The starting design is a nanobody that sits against a mostly helical, arginine-rich patch of its target, a Roadblock/LAMTOR2 domain-containing protein from Streptosporangiaceae. Every structure and binding outcome described here is a computational prediction, not a measurement.

Target sequence: MDLRREIHEEMLLLRGRTNEITGVLTCTVDGMLVSADLAENVDQTAALTSAVLSMSRRMTDLTRIGELEETLISATRGFTAHYAAGPKLVLTVLAVPGANLGLLRIEGRKTAAKIAAIVERE

Starting nanobody: QVQLVESGGGLVRTGGSLRLSCAASGSTSDIVLWKWYRQAPGLQREWIATITRDGDTYYASSVEGRFTGSRENEETVYLYLNNLEPEDTAVYYCEVITLDPPGRYWGQGTQVTVSS

Residues are numbered sequentially along each chain, not by an antibody scheme. The binder's V32, L33, T52 and I97 gather around the target's L12 and L13. Binder L99 lies against target R5, H8 and E9, while binder T50, Y58 and W47 meet target G16, R17 and N19, respectively. Salt bridges link binder D30 and D100 to target R5, binder R53 to target E9, and binder R104 to target D37.

Each variant makes one replacement in the incumbent, the best binder design so far.

## Variant 1: Y58T

Q: Briefly, what does Y58T in CDR2 do to binding?

A: It is predicted to impair it. Tyrosine rests against target R17 and hydrogen-bonds to it. Threonine still touches R17 but bonds to the target's G16 backbone, which binder T50 lets go. Binder D54 and D56 gain salt bridges to R17, yet these apparently do not compensate.

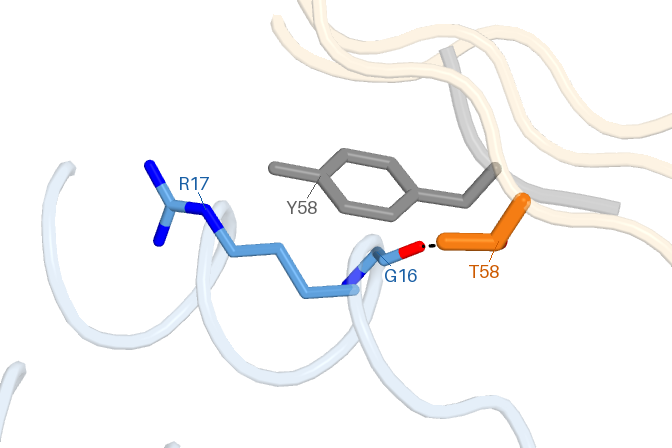
Y58T beside target G16 and R17, with the old side chain gray, the new one orange and target residues blue. Only one of the repeated predictions is pictured each time, with dashes for its possible hydrogen bonds; the description keeps to bonds found in a majority of the models.

## Variant 2: D100Y

Q: What verdict would you give D100Y in CDR3?

A: Unfavourable; predicted binding goes down. The salt bridge to target R5 becomes a packing contact. Elsewhere, binder L33 leaves target L13, and binder Y58 loses its hydrogen bond to target R17. This variant alone cannot separate lost charge from added bulk.

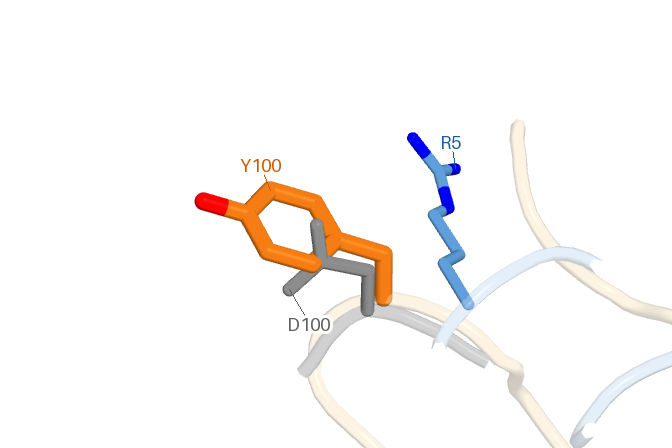
D100Y with target R5.

## Variant 3: Y58F

Q: Rank Y58F against the incumbent: which binds more strongly?

A: Neither; they look about equivalent in the prediction. Phenylalanine keeps the ring against target R17 but lacks the hydroxyl, so tyrosine's hydrogen bond seems to contribute little. Y58 stays.

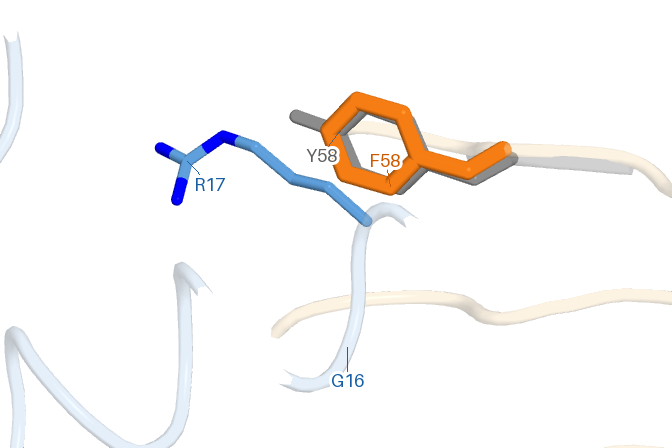
Y58F near target G16 and R17.

## Variant 4: L99F

Q: Would L99F in CDR3 be a gain or a loss for binding?

A: A large predicted loss. Leucine fits against R5, H8 and E9 on the target helix. With phenylalanine the binder cannot be placed reliably, leaving no new contacts to interpret. A rigid ring may be too bulky here.

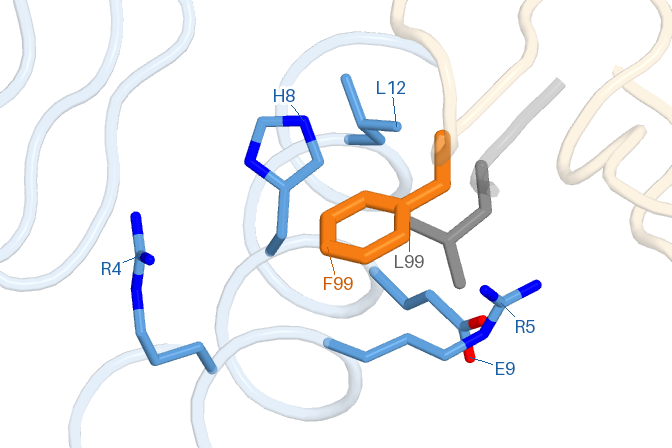
L99F with target R4, R5, H8, E9 and L12.

## Variant 5: L99Y

Q: What's the binding verdict on L99Y?

A: Unfavourable: weaker modelled binding. Tyrosine reaches target R5 and H8 but misses E9. Binder V32 shifts from target L13 to E9, and binder L33 loses L13 and G16. Both aromatic replacements fare worse than leucine, suggesting that its size and shape seat the binder better.

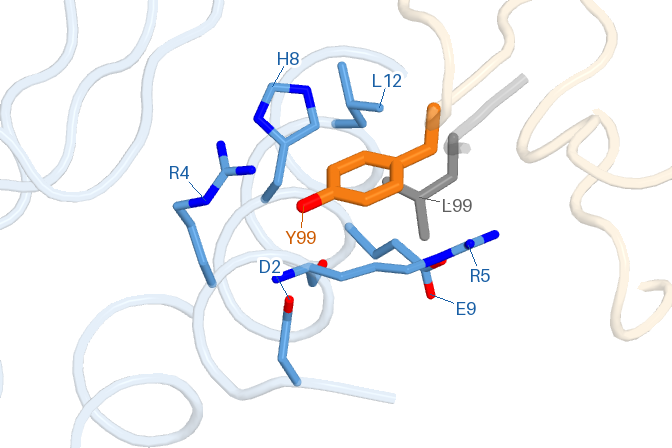
L99Y among target D2, R4, R5, H8, E9 and L12.

## Variant 6: Y58D

Q: Is Y58D favourable or unfavourable for binding?

A: Strongly unfavourable, by prediction. The ring that lies on target R17 is gone, and no dependable binding arrangement emerges. Aspartate might seem a natural partner for arginine, but this position probably needs nonpolar surface more than an opposite charge.

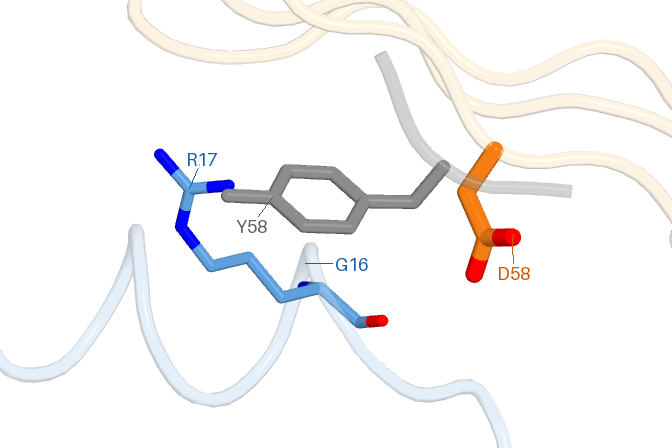
Y58D alongside target G16 and R17.

## Variant 7: L33D

Q: In brief, how does L33D in CDR1 affect binding?

A: It sharply impairs predicted binding. Leucine covers target L12, L13 and G16, whereas the aspartate variant finds no convincing position on the target. Burying a charge against this hydrophobic patch is likely to be costly.

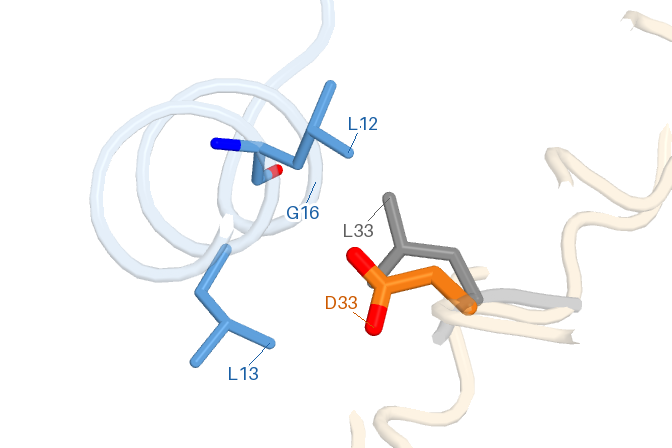
L33D laid onto the incumbent's pose, with target L12, L13 and G16.

## Variant 8: I97T

Q: How would you judge I97T in CDR3?

A: Favourable; computed binding goes up. Both side chains touch target L12, so the contacts do not explain the gain. Threonine keeps isoleucine's branched shape in a smaller, more polar form, which may fit more easily. I97T is carried forward.

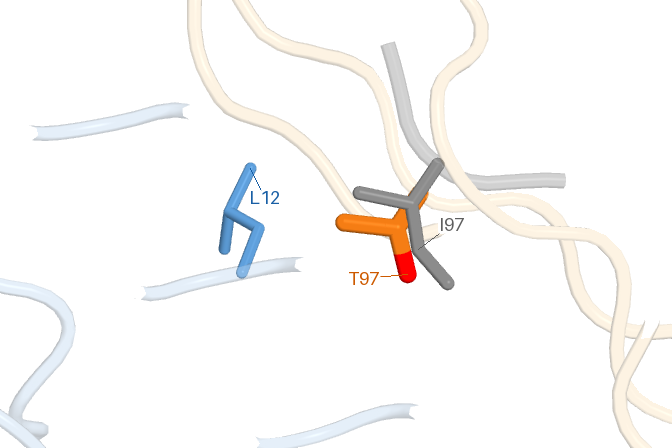
I97T next to target L12.

## Variant 9: Y58V

Q: Which binds more strongly, Y58V or the incumbent carrying I97T?

A: The variant appears stronger in the model. In this incumbent, tyrosine lies against target R17 without a hydrogen bond, and valine does likewise. Binder D54 and D56 gain salt bridges to R17, D54 also meets target L13, and binder T50 loses its hydrogen bond to the target's G16 backbone.

Y58T forms the same bridges yet fares worse, so valine's wholly nonpolar side chain may be the difference, although the backgrounds differ at position 97. Y58V joins the incumbent.

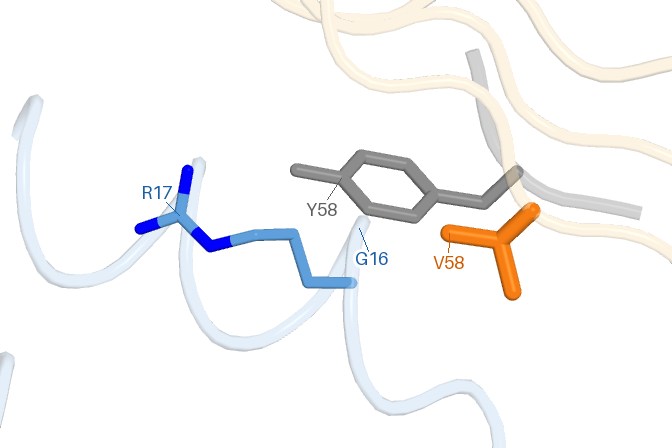
Y58V with target G16 and R17.

## Variant 10: T97S

Q: Is T97S a gain or a loss for binding?

A: A large loss, as modelled. Serine gives up threonine's contact with target L12 and hydrogen-bonds to target R15, while binder K35 comes close to that arginine's like charge. Isoleucine and threonine both reach L12, suggesting that position 97 needs some nonpolar bulk, if only a methyl group.

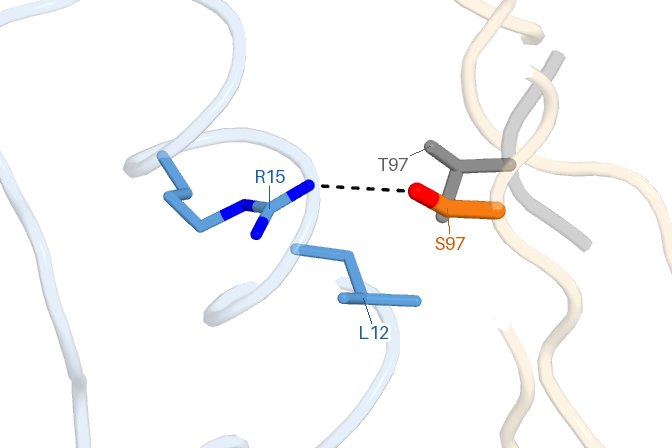
T97S with target L12 and R15.

## Variant 11: V32Y

Q: What's the verdict on V32Y in CDR1?

A: Unfavourable: much weaker binding is expected. In the incumbent, valine nestles against target L12 and L13. With tyrosine, the binder's placement becomes too uncertain to assign contacts. The long, polar-tipped side chain plausibly overfills a space suited to a compact hydrophobic one.

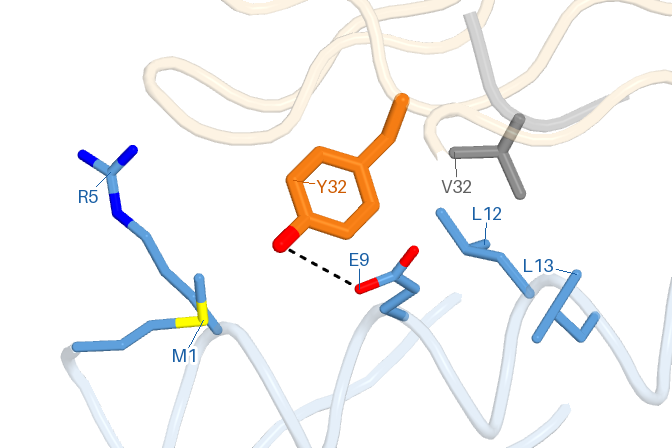
V32Y among target M1, R5, E9, L12 and L13.

## Variant 12: R53K

Q: Would you call R53K in CDR2 favourable or unfavourable?

A: Neither; the prediction looks neutral. Lysine preserves the salt bridge to target E9, and binder L33 slips off target L13 at no evident cost. Either positive side chain seems to serve. The incumbent keeps R53.

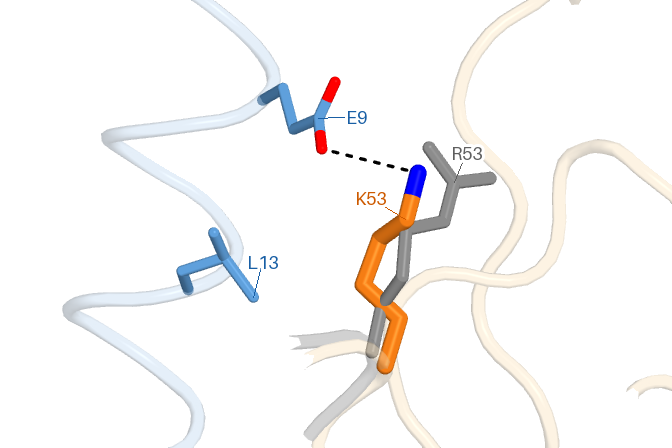
R53K near target E9 and L13.

## Variant 13: D56N

Q: Briefly, what does D56N in CDR2 mean for binding?

A: It improves predicted binding. Aspartate's salt bridge to target R17 gives way to packing by the neutral asparagine. Binder T52 moves from target L13 to G16, and binder L33 also leaves L13. Since binder D54 already pairs with R17, another buried negative charge may cost more than it returns, though the contacts do not settle this. D56N is kept alongside I97T and Y58V.

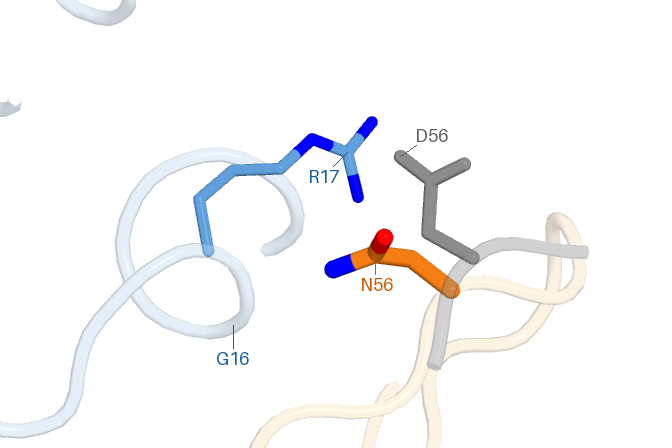
D56N beside target G16 and R17.

## Variant 14: R53A

Q: What verdict would you give R53A?

A: Unfavourable; modelled binding goes down steeply. Alanine loses the salt bridge to target E9 and makes no lasting contact in its place. Given that lysine is tolerated, a long, positively charged side chain appears to be what matters.

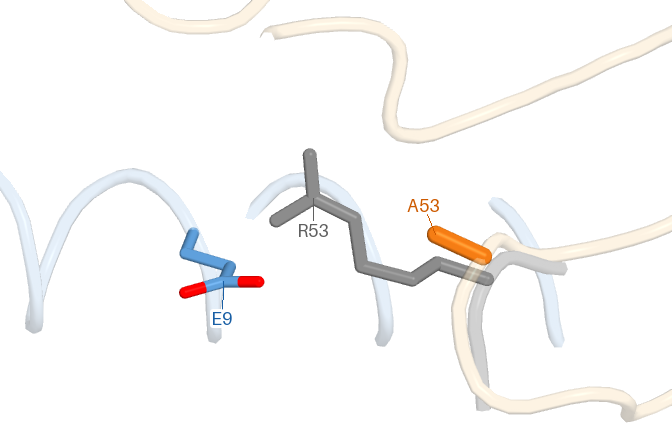
R53A with target E9.

## Variant 15: T50I

Q: Rank T50I in CDR2 against the incumbent: which binds more strongly?

A: The incumbent, by a wide predicted margin. Threonine sits against target G16, while the isoleucine variant yields no trustworthy pose. Glycine lets a partner come very close to the helix backbone, so there may be no room for a larger residue. The missing hydroxyl could also matter.

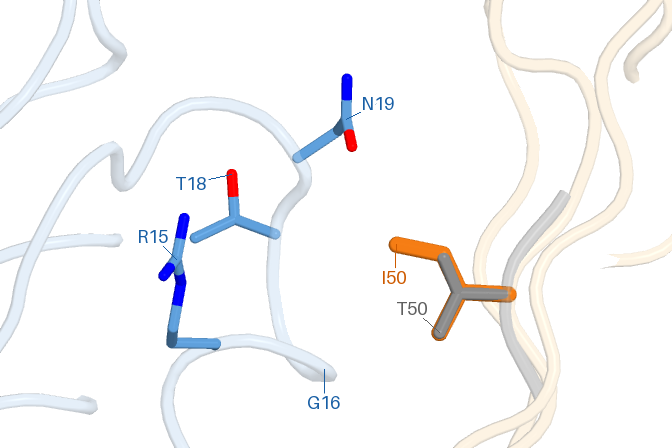
T50I laid onto the incumbent's pose, with target R15, G16, T18 and N19.

## Variant 16: R53K

Q: With D56N now in place, would R53K be a gain or a loss?

A: Neither one, by prediction. Lysine again takes over arginine's salt bridge to target E9, supporting the idea that charge and reach count for more than the particular end group. R53 is retained.

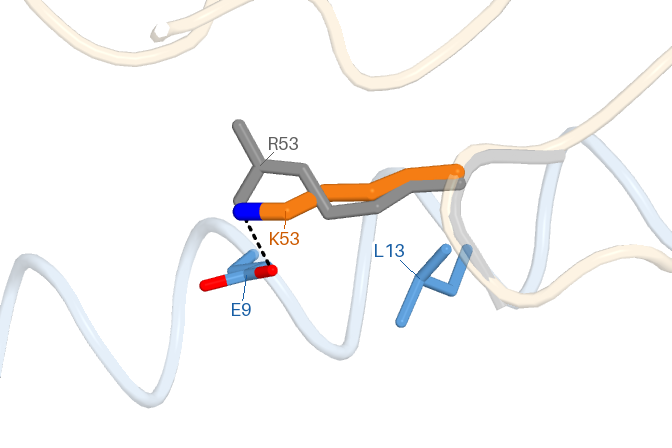
R53K alongside target E9 and L13.

## Variant 17: D100G

Q: What's the binding verdict on D100G?

A: Indifferent: no real change in computed binding. Glycine only grazes target R5, so aspartate's salt bridge seems dispensable, perhaps because binder D30 also pairs with R5 in the incumbent. The earlier setback with D100Y therefore more likely reflects bulk than lost charge. D100 stays.

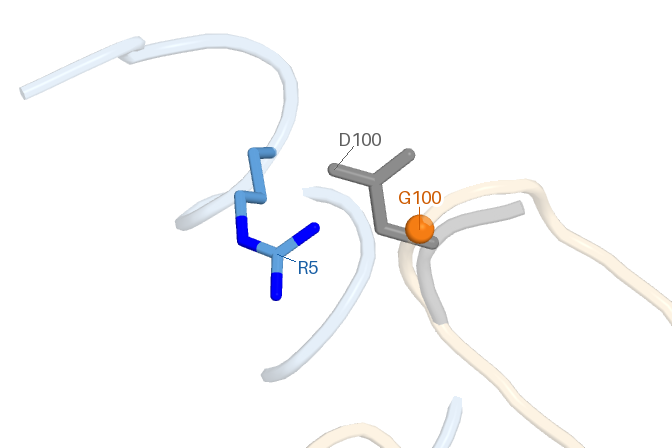
D100G next to target R5.

## What this target wants from a binder

The best design overall is D56N/Y58V/I97T. It is predicted to bind far better than the starting nanobody, and its interface is modelled with confidence.

Final nanobody: QVQLVESGGGLVRTGGSLRLSCAASGSTSDIVLWKWYRQAPGLQREWIATITRDGNTVYASSVEGRFTGSRENEETVYLYLNNLEPEDTAVYYCEVTTLDPPGRYWGQGTQVTVSS

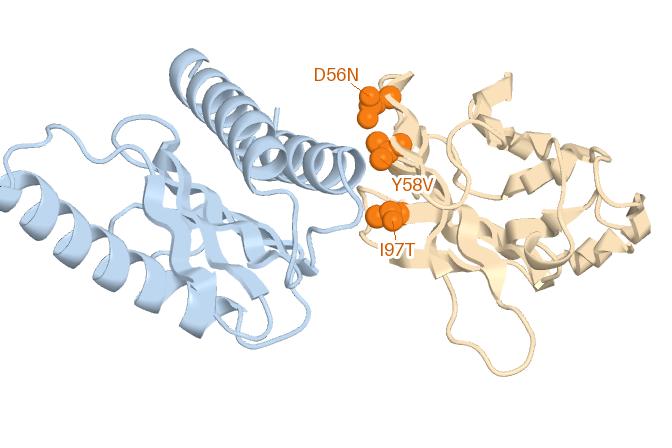
The whole final complex, with the target pale blue, the binder pale orange and the D56N/Y58V/I97T side chains as orange spheres.

The predictions favour compact side chains fitted closely along the target helix: binder L99 against target R5, H8 and E9, V32 against L12 and L13, T97 against L12, and T50 against G16. They also favour arginine or lysine at binder position 53 to pair with target E9. Around target R17, the preferred combination is a small nonpolar residue at binder position 58 and a neutral amide at 56, with D54 supplying the salt bridge. Position 100 accepts aspartate or glycine. Binder D30, W47, T52, D54 and R104 all contact the target, but no variant tests their importance.

The predictions disfavour aromatic rings at binder positions 32, 99 and 100, isoleucine at 50, aspartate at 33 or 58, and threonine at 58. They also penalise trimming position 53 to alanine or 97 to serine. Despite the target's many arginines, close fit appears to serve a binder better here than extra negative charge.